Mutations in a nanobody directed at a DUF6457 domain-containing protein

The target is a DUF6457 domain-containing protein from Corynebacterium, with the sequence: MSDKKNTDAEITSAHAWLEAVSAEFDADPQFIRSLTRELLDLTKHVAHGPSRPAAPLTAFLVGVAAGKKLSGEESTEEAATATREKIDAVEALLTRYQGGAHRTNEEQNS

The starting binder is a nanobody, numbered sequentially along its chain: QVQLQESGGGLVQAGGSLRLSCAASEHTIERYIMGWFRQAPGKEREFVAAITPSGRSTYYADSVKGRFTISRDNAKRTQYLQMSSLKPEDTAVYYCAAGRALFGRLREGQADYWGQGTQVTVSS

The predicted pose of the binder on its target:
Amino acid sequence: MSDKKNTDAEITSAHAWLEAVSAEFDADPQFIRSLTRELLDLTKHVAHGPSRPAAPLTAFLVGVAAGKKLSGEESTEEAATATREKIDAVEALLTRYQGGAHRTNEEQNS
Amino acid sequence: QVQLQESGGGLVQAGGSLRLSCAASEHTIERYIMGWFRQAPGKEREFVAAITPSGRSTYYADSVKGRFTISRDNAKRTQYLQMSSLKPEDTAVYYCAAGRALFGRLREGQADYWGQGTQVTVSS
């Protein structure tokens, strides 16, 4: 009975989960919230392009690459901007990867 | 609305120690980065120290590393700055601040709340 009453809260609570994860790392939850659309789009493009299992792993690599560039003095928005630069780099790679695949023999009956 | 109140400032001889406290009026402060800035006469306000919401990470200006220690007690809504090996150049008004940023260092422009400041004077 109580589990069913809590299901509606769970449907709306994706942001609550990310807020809890952010708190675990002492991170401002606005960071991930401001990037949610871009990251979901990136993972969709990877999944529909090179590989579905690579999608979450690509997002992880983006996070690592962005984190290496941050000193800890950045505002949340500055950190988000730096992360978008890494997202944009991977989107450009996807274009080259797909364009290269069209120009190679990878499409021949394999 | 959060209010911050500093205490513990005063006059101390060079080489001495002093502990500043900053108490917050609201429990919600525990979700904020807390820190200290200082402003000496004729100088711009500068960062001193910050501590993450959980207290797990701390950050210090190079000029105070090894001499100052920031800590916090979220149950008491209070943060502390333990200052040791004080020098005349540490003389300033010290401001408690709270704000939000990714990964814990607090820039002056991101501070949402400020205390009124407490004077620390280090005599030679």
């Amino acid at each position: 009975m109580s589990d069913k009453k809590n299901t509606d809260a769970e449907i709306t609570s994706a942001h609550a989960w990310l807020e809890a994860v952010s708190a675990e790392f002492d991170a401002d939850p606005q960071f991930i919230r401001s990037l949610t659309r871009e990251l979901l789009d990136l993972t969709k493009h990877v999944a529909h392009g090179p590989s579905r299992p690579a999608a979450p792993l690509t997002a992880f690599l983006v996070g690592v690459a962005a984190g290496k560039k941050l000193s800890g003095e950045e505002s949340t928005e500055e950190a988000a901007t730096a992360t978008r630069e890494k997202i944009d780099a991977v989107e450009a790679l996807l274009t080259r990867y797909q364009g290269g695949a069209h120009r190679t023999n990878e499409e021949q009956n394999s | 609305q959060v209010q911050l109140q500093e205490s513990g400032g005063g006059l101390v001889q060079a080489g001495g120690s002093l502990r500043l406290s900053c108490a917050a009026s609201e429990h919600t402060i525990e979700r904020y980065i807390m820190g200290w800035f200082r402003q000496a006469p004729g100088k711009e306000r500068e960062f001193v120290a910050a501590i993450t919401p959980s207290g797990r990470s701390t950050y210090y200006a190079d000029s105070v590393k090894g001499r100052f220690t920031i800590s916090r007690d979220n149950a008491k809504r209070t943060q502390y700055l333990q200052m040791s090996s004080l020098k005349p150049e540490d003389t300033a008004v010290y401001y408690c601040a709270a704000g939000r940023a990714l990964f814990g260092r607090l820039r002056e422009g991101q501070a949402d709340y400020w205390g009124q400041g407490t004077q620390v004077t280090v005599s030679s």

All structures and effects on binding described here are computed by a predictive model rather than measured.

The first variant carries R100Y in the binder's CDR3. The starting design, which serves as the parent, has no reliable pose, so the partners of R100 are unknown. With R100Y introduced, the predicted affinity for the target falls. The variant's pose is also uncertain, and contacts cannot explain the loss.

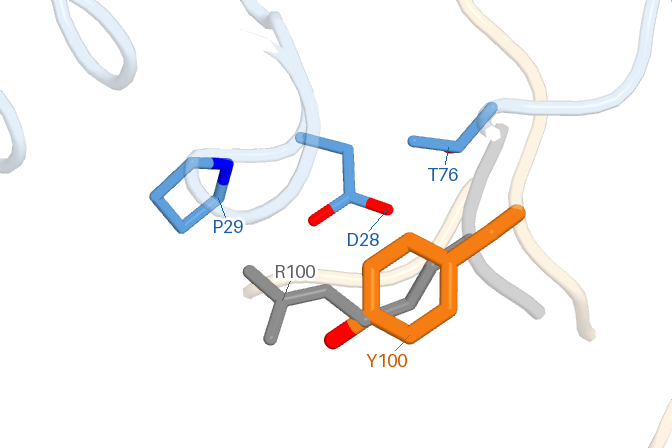
R100Y near target D28, P29 and T76, with the old side chain gray, the new one orange and target residues blue. In every panel, a dashed line is a polar contact in that particular model; some don't hold up in repeat predictions, and the text doesn't count them.

F103Y adds a hydroxyl to a CDR3 ring that has no assignable contacts. In the model, this variant seems to bind about as strongly as the parent. Its placement remains unsettled, and the parent is kept.

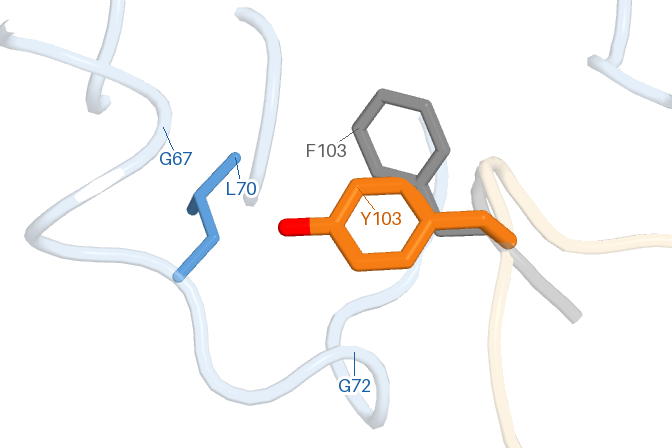
F103Y with target G67, L70 and G72.

F103E replaces the same ring with a carboxylate. The variant's affinity is estimated to be lower than the parent's. No dependable pose emerges, but the contrast with tyrosine suggests that the position prefers a ring to a negative charge.

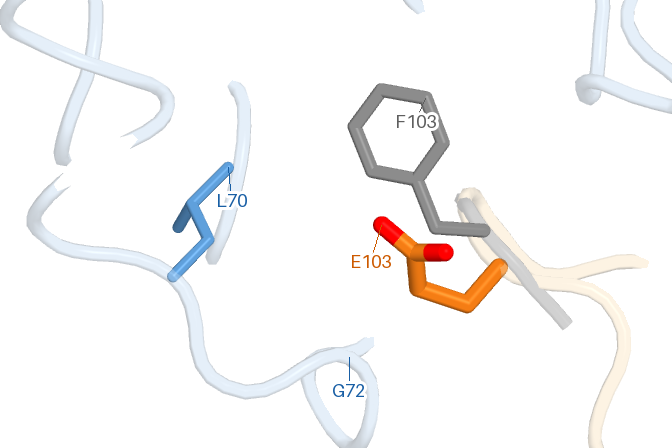
F103E with target L70 and G72.

L102V shortens the neighboring CDR3 residue, whose partners are likewise undefined. In this model, the mutation appears to leave the binder no better or worse at binding. The complex stays unresolved, and leucine is retained.

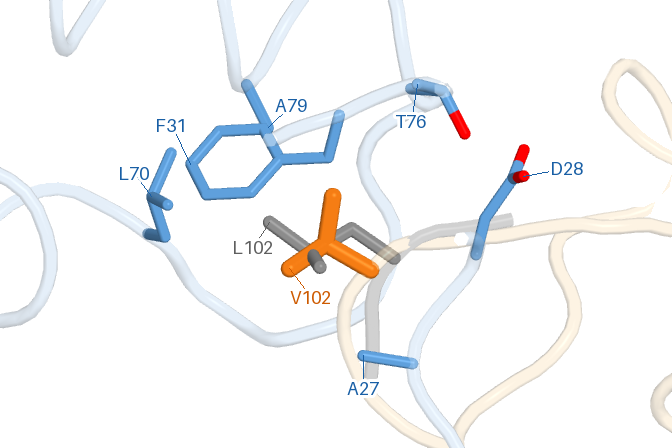
L102V with target A27, D28, F31, L70, T76 and A79.

R105Y exchanges a CDR3 arginine with no established contacts for a neutral aromatic residue. The predicted complex is likely about as tight as the parent's. The pose is still doubtful, though the result hints that this charge is dispensable.

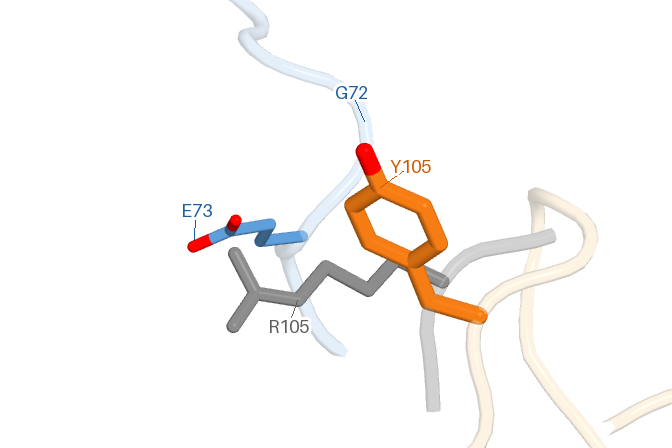
R105Y with target G72 and E73.

R56Y makes the same exchange in CDR2, again at a residue without known partners. Carrying R56Y, the binder is expected to attach less firmly. With neither complex reliably placed, the cause is unclear.

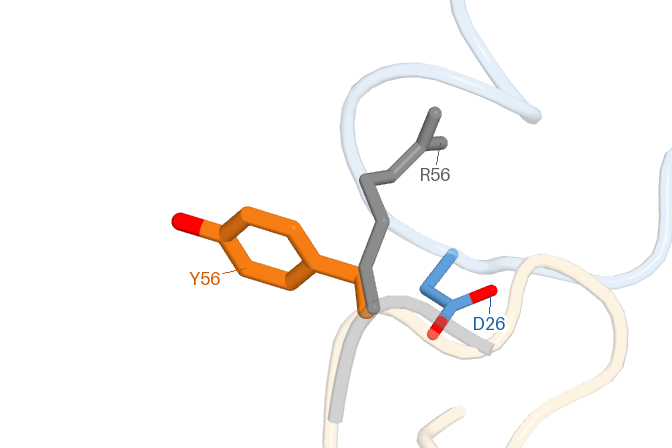
R56Y with target D26, the parent superimposed on the variant's pose.

Q110N shortens a CDR3 amide side chain by a methylene; the contacts of Q110 are undetermined. With Q110N introduced, the predicted affinity rises, and the variant becomes the parent. A credible pose now appears, in which N110 hydrogen-bonds to the backbone of target E73 and rests against target S75. The shorter side chain may hold its amide at a better distance from this loop.

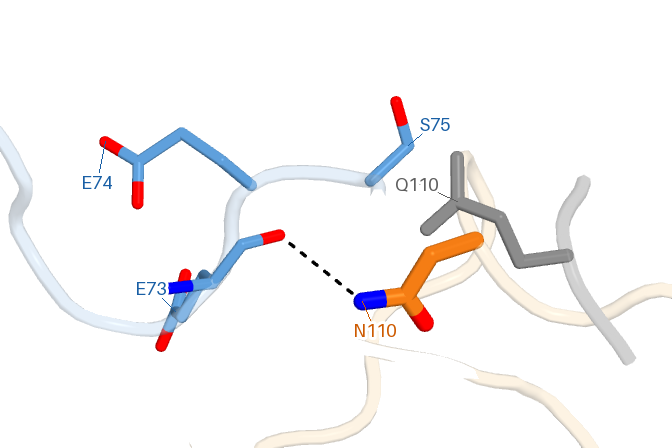
Q110N with target E73, E74 and S75.

T52R alters a CDR2 threonine that lies against target D26 and hydrogen-bonds to it. The variant seems, in the model, to bind more strongly than the parent, and is carried forward. R52 stays against D26, forms a salt bridge with it and hydrogen-bonds to its backbone.

The pose also shifts. Binder S57 gains a hydrogen bond to D26, while binder R100 meets target Q30 and bonds backbone to backbone with target T76. Binder P53 and the S54 backbone lose their contacts with D26, and binder R56 releases the backbone of target E24. Pairing a positive charge with the aspartate probably drives the gain, although the rearrangement may contribute.

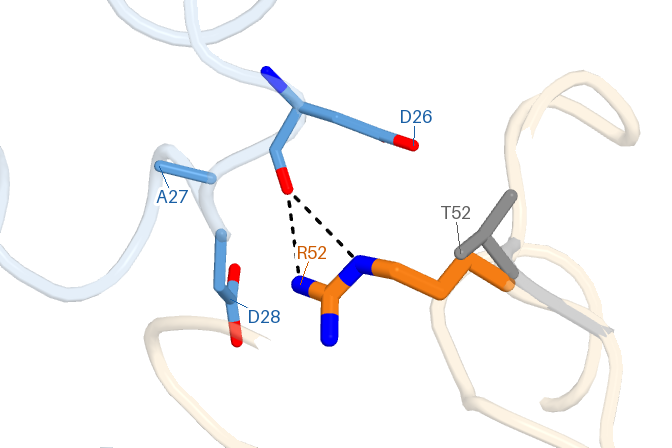
T52R with target D26, A27 and D28, the parent superimposed on the variant's pose.

R52S puts a small hydroxyl side chain in place of the arginine paired with target D26. The variant's affinity is estimated to be far lower than the parent's. S52 still touches and hydrogen-bonds to D26, and binder P53 and S54 regain their contacts there, but the salt bridge is gone. So are the links from binder R56, S57 and R100 to target A23, D26 and Q30, respectively. A short, neutral hydrogen-bonding group apparently cannot replace the reach and charge of arginine.

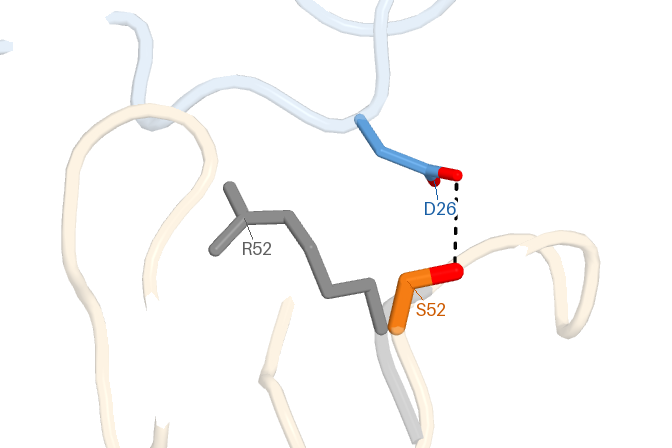
R52S with target D26, the parent superimposed on the variant's pose.

A101N enlarges a CDR3 alanine whose backbone hydrogen-bonds to target T76. In this model, the mutation appears to leave the binder worse at binding. N101 only grazes target D28, G72 and E74 to T76. Binder S57 and N110 pick up hydrogen bonds to target D26 and E73, but the backbones at binder positions 101 and 102 both lose their bonds to T76, and binder R100 leaves target Q30. The larger side chain may keep CDR3 from settling closely.

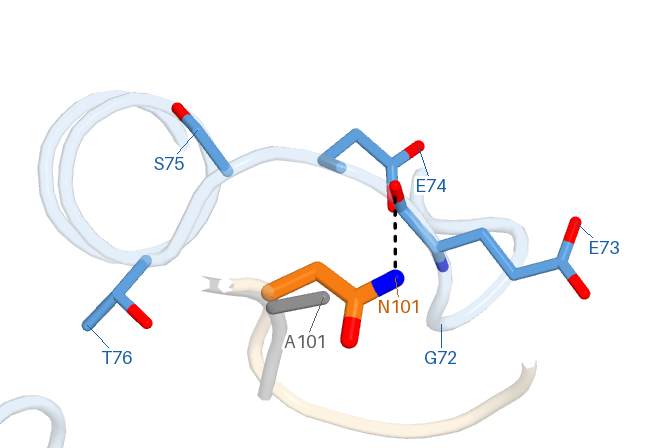
A101N with target G72, E73, E74, S75 and T76.

G109S adds a side chain at a CDR3 glycine that has no persistent contact with the target. The predicted complex is likely tighter than the parent's, and the mutation is kept. S109 lies against target E73 and hydrogen-bonds to both its side chain and its backbone, while binder N110 gains contact with target E74. Serine plausibly helps by supplying a donor to this acidic loop, and may also stiffen CDR3.

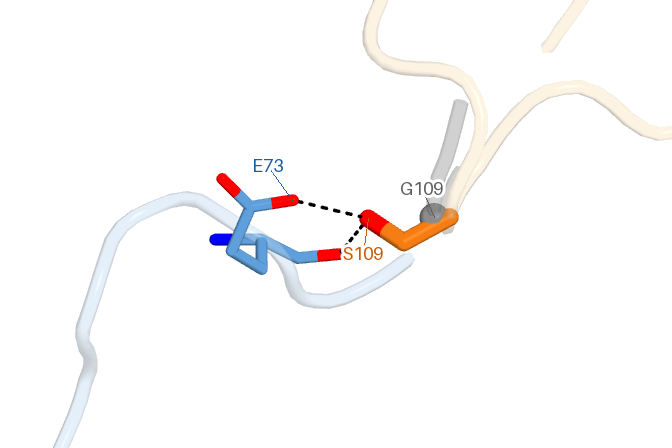
G109S with target E73.

R52W substitutes a bulky indole for the arginine that salt-bridges target D26. Carrying R52W, the binder is expected to attach far less firmly. The model can no longer place it with confidence. Together with the threonine and serine results, this suggests that size alone is insufficient and that D26 calls for a flexible, positively charged partner.

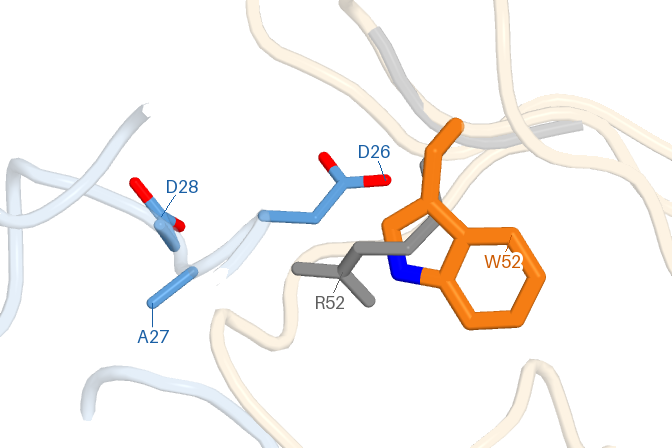
R52W with target D26, A27 and D28, the variant superimposed on the parent's pose.

R56V shortens the CDR2 arginine that hydrogen-bonds to the backbone of target A23, in a helix. With R56V introduced, the predicted affinity holds roughly steady, and the parent is unchanged. V56 makes no lasting contact, so the bond to A23 appears to contribute little. The position is not necessarily free to vary, since tyrosine fares worse in the starting design.

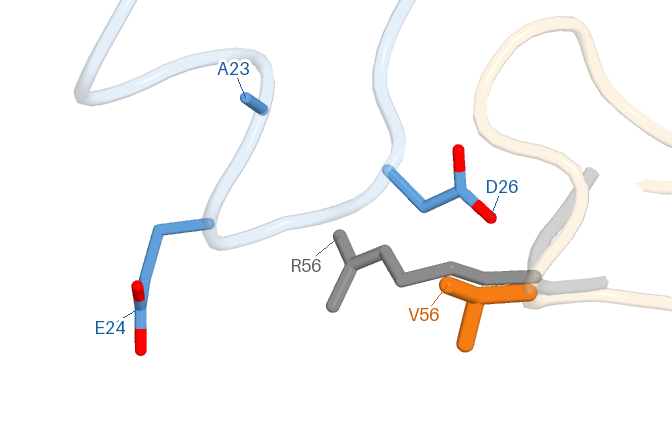
R56V with target A23, E24 and D26.

R107F replaces a CDR3 arginine that lies along target E73, forms a salt bridge with it and hydrogen-bonds to the backbone of target G72. In the model, the variant seems to bind more strongly than the parent, and takes its place. F107 keeps only the packing against E73. Binder S109 retains just its bond to the E73 backbone, and binder N110 loses contact with target E74. These losses do not explain the gain. One possibility is that an exposed salt bridge is worth little, whereas a rigid ring covers the glutamate's methylenes at less cost in flexibility.

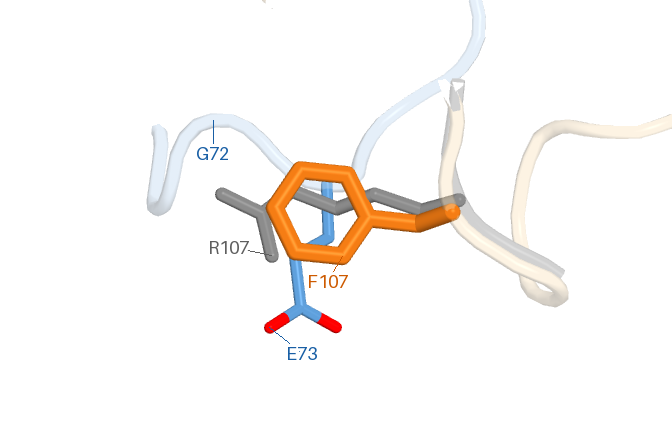
R107F with target G72 and E73.

F103K places a positive charge at the CDR3 phenylalanine, which now sits against target A27. The variant's affinity is estimated to be lower than the parent's. K103 loses that contact and only brushes target G72. Since glutamate is also unfavorable here and tyrosine is tolerated, the site probably suits an uncharged ring.

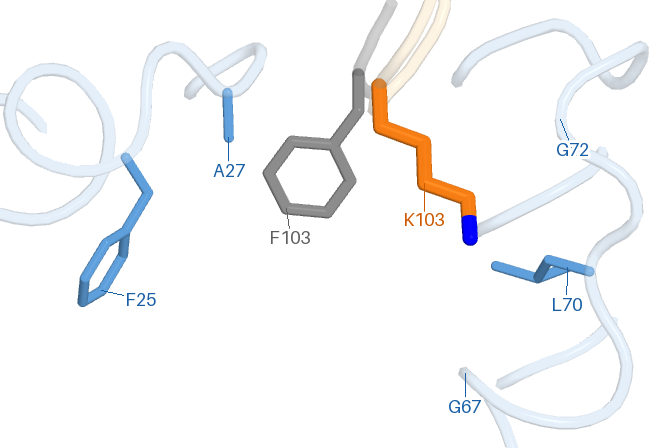
F103K with target F25, A27, G67, L70 and G72.

A101N is tested again, in a parent that has since acquired G109S and R107F and whose A101 backbone still bonds to target T76. In this model, the mutation appears to leave the binder much worse at binding. N101 keeps that bond, but the bond from the binder's L102 backbone to T76 is lost. This loss is common to both backgrounds, suggesting that asparagine disturbs the neighboring main chain.

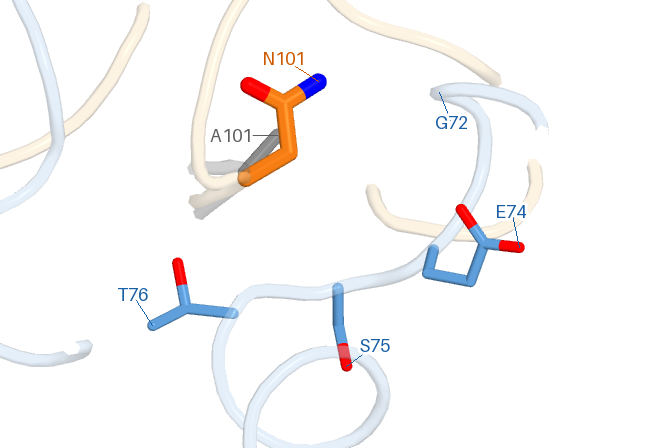
A101N with target G72, E74, S75 and T76.

The best design overall combines T52R, R107F, G109S and Q110N. It has a confidently modelled interface and is predicted to bind far better than the starting nanobody. Its sequence is: QVQLQESGGGLVQAGGSLRLSCAASEHTIERYIMGWFRQAPGKEREFVAAIRPSGRSTYYADSVKGRFTISRDNAKRTQYLQMSSLKPEDTAVYYCAAGRALFGRLFESNADYWGQGTQVTVSS

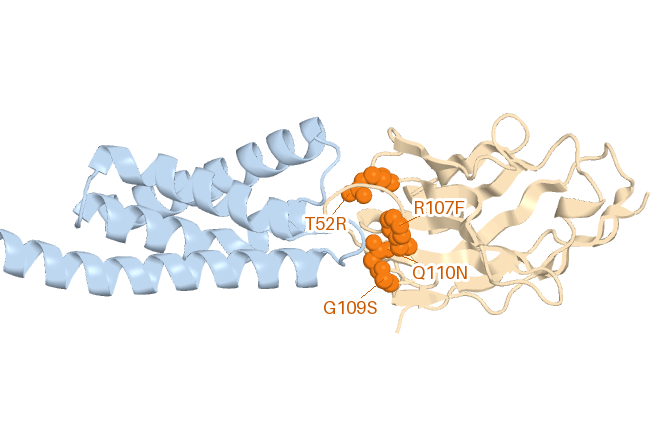
The final complex, with the target pale blue, the binder pale orange and side chains that differ from the start as orange spheres.

The predictions favor a binder that engages two acidic loops of the target, D26 to D28 and G72 to S75. At target D26, they favor arginine at binder position 52, supported by hydrogen bonds from binder S54 and S57. At target E73, they favor phenylalanine at 107 and short polar residues, serine at 109 and asparagine at 110, that bond to the loop's backbone.

Between these sites, the binder's backbone from 100 to 102 bonds to target T76, an arrangement that appears to need a small residue at 101. Binder R100 pairs with target D28 and touches Q30, L102 bonds to the D28 backbone and contacts target F31, and the ring of F103 covers target A27. The predictions disfavor short neutral residues or tryptophan at 52, asparagine at 101, glutamate or lysine at 103 and, on the weaker evidence of uncertain poses, tyrosine at 56 or 100. They do not favor positive charge everywhere on this acidic surface: arginine is preferred opposite D26, but an aromatic ring opposite E73.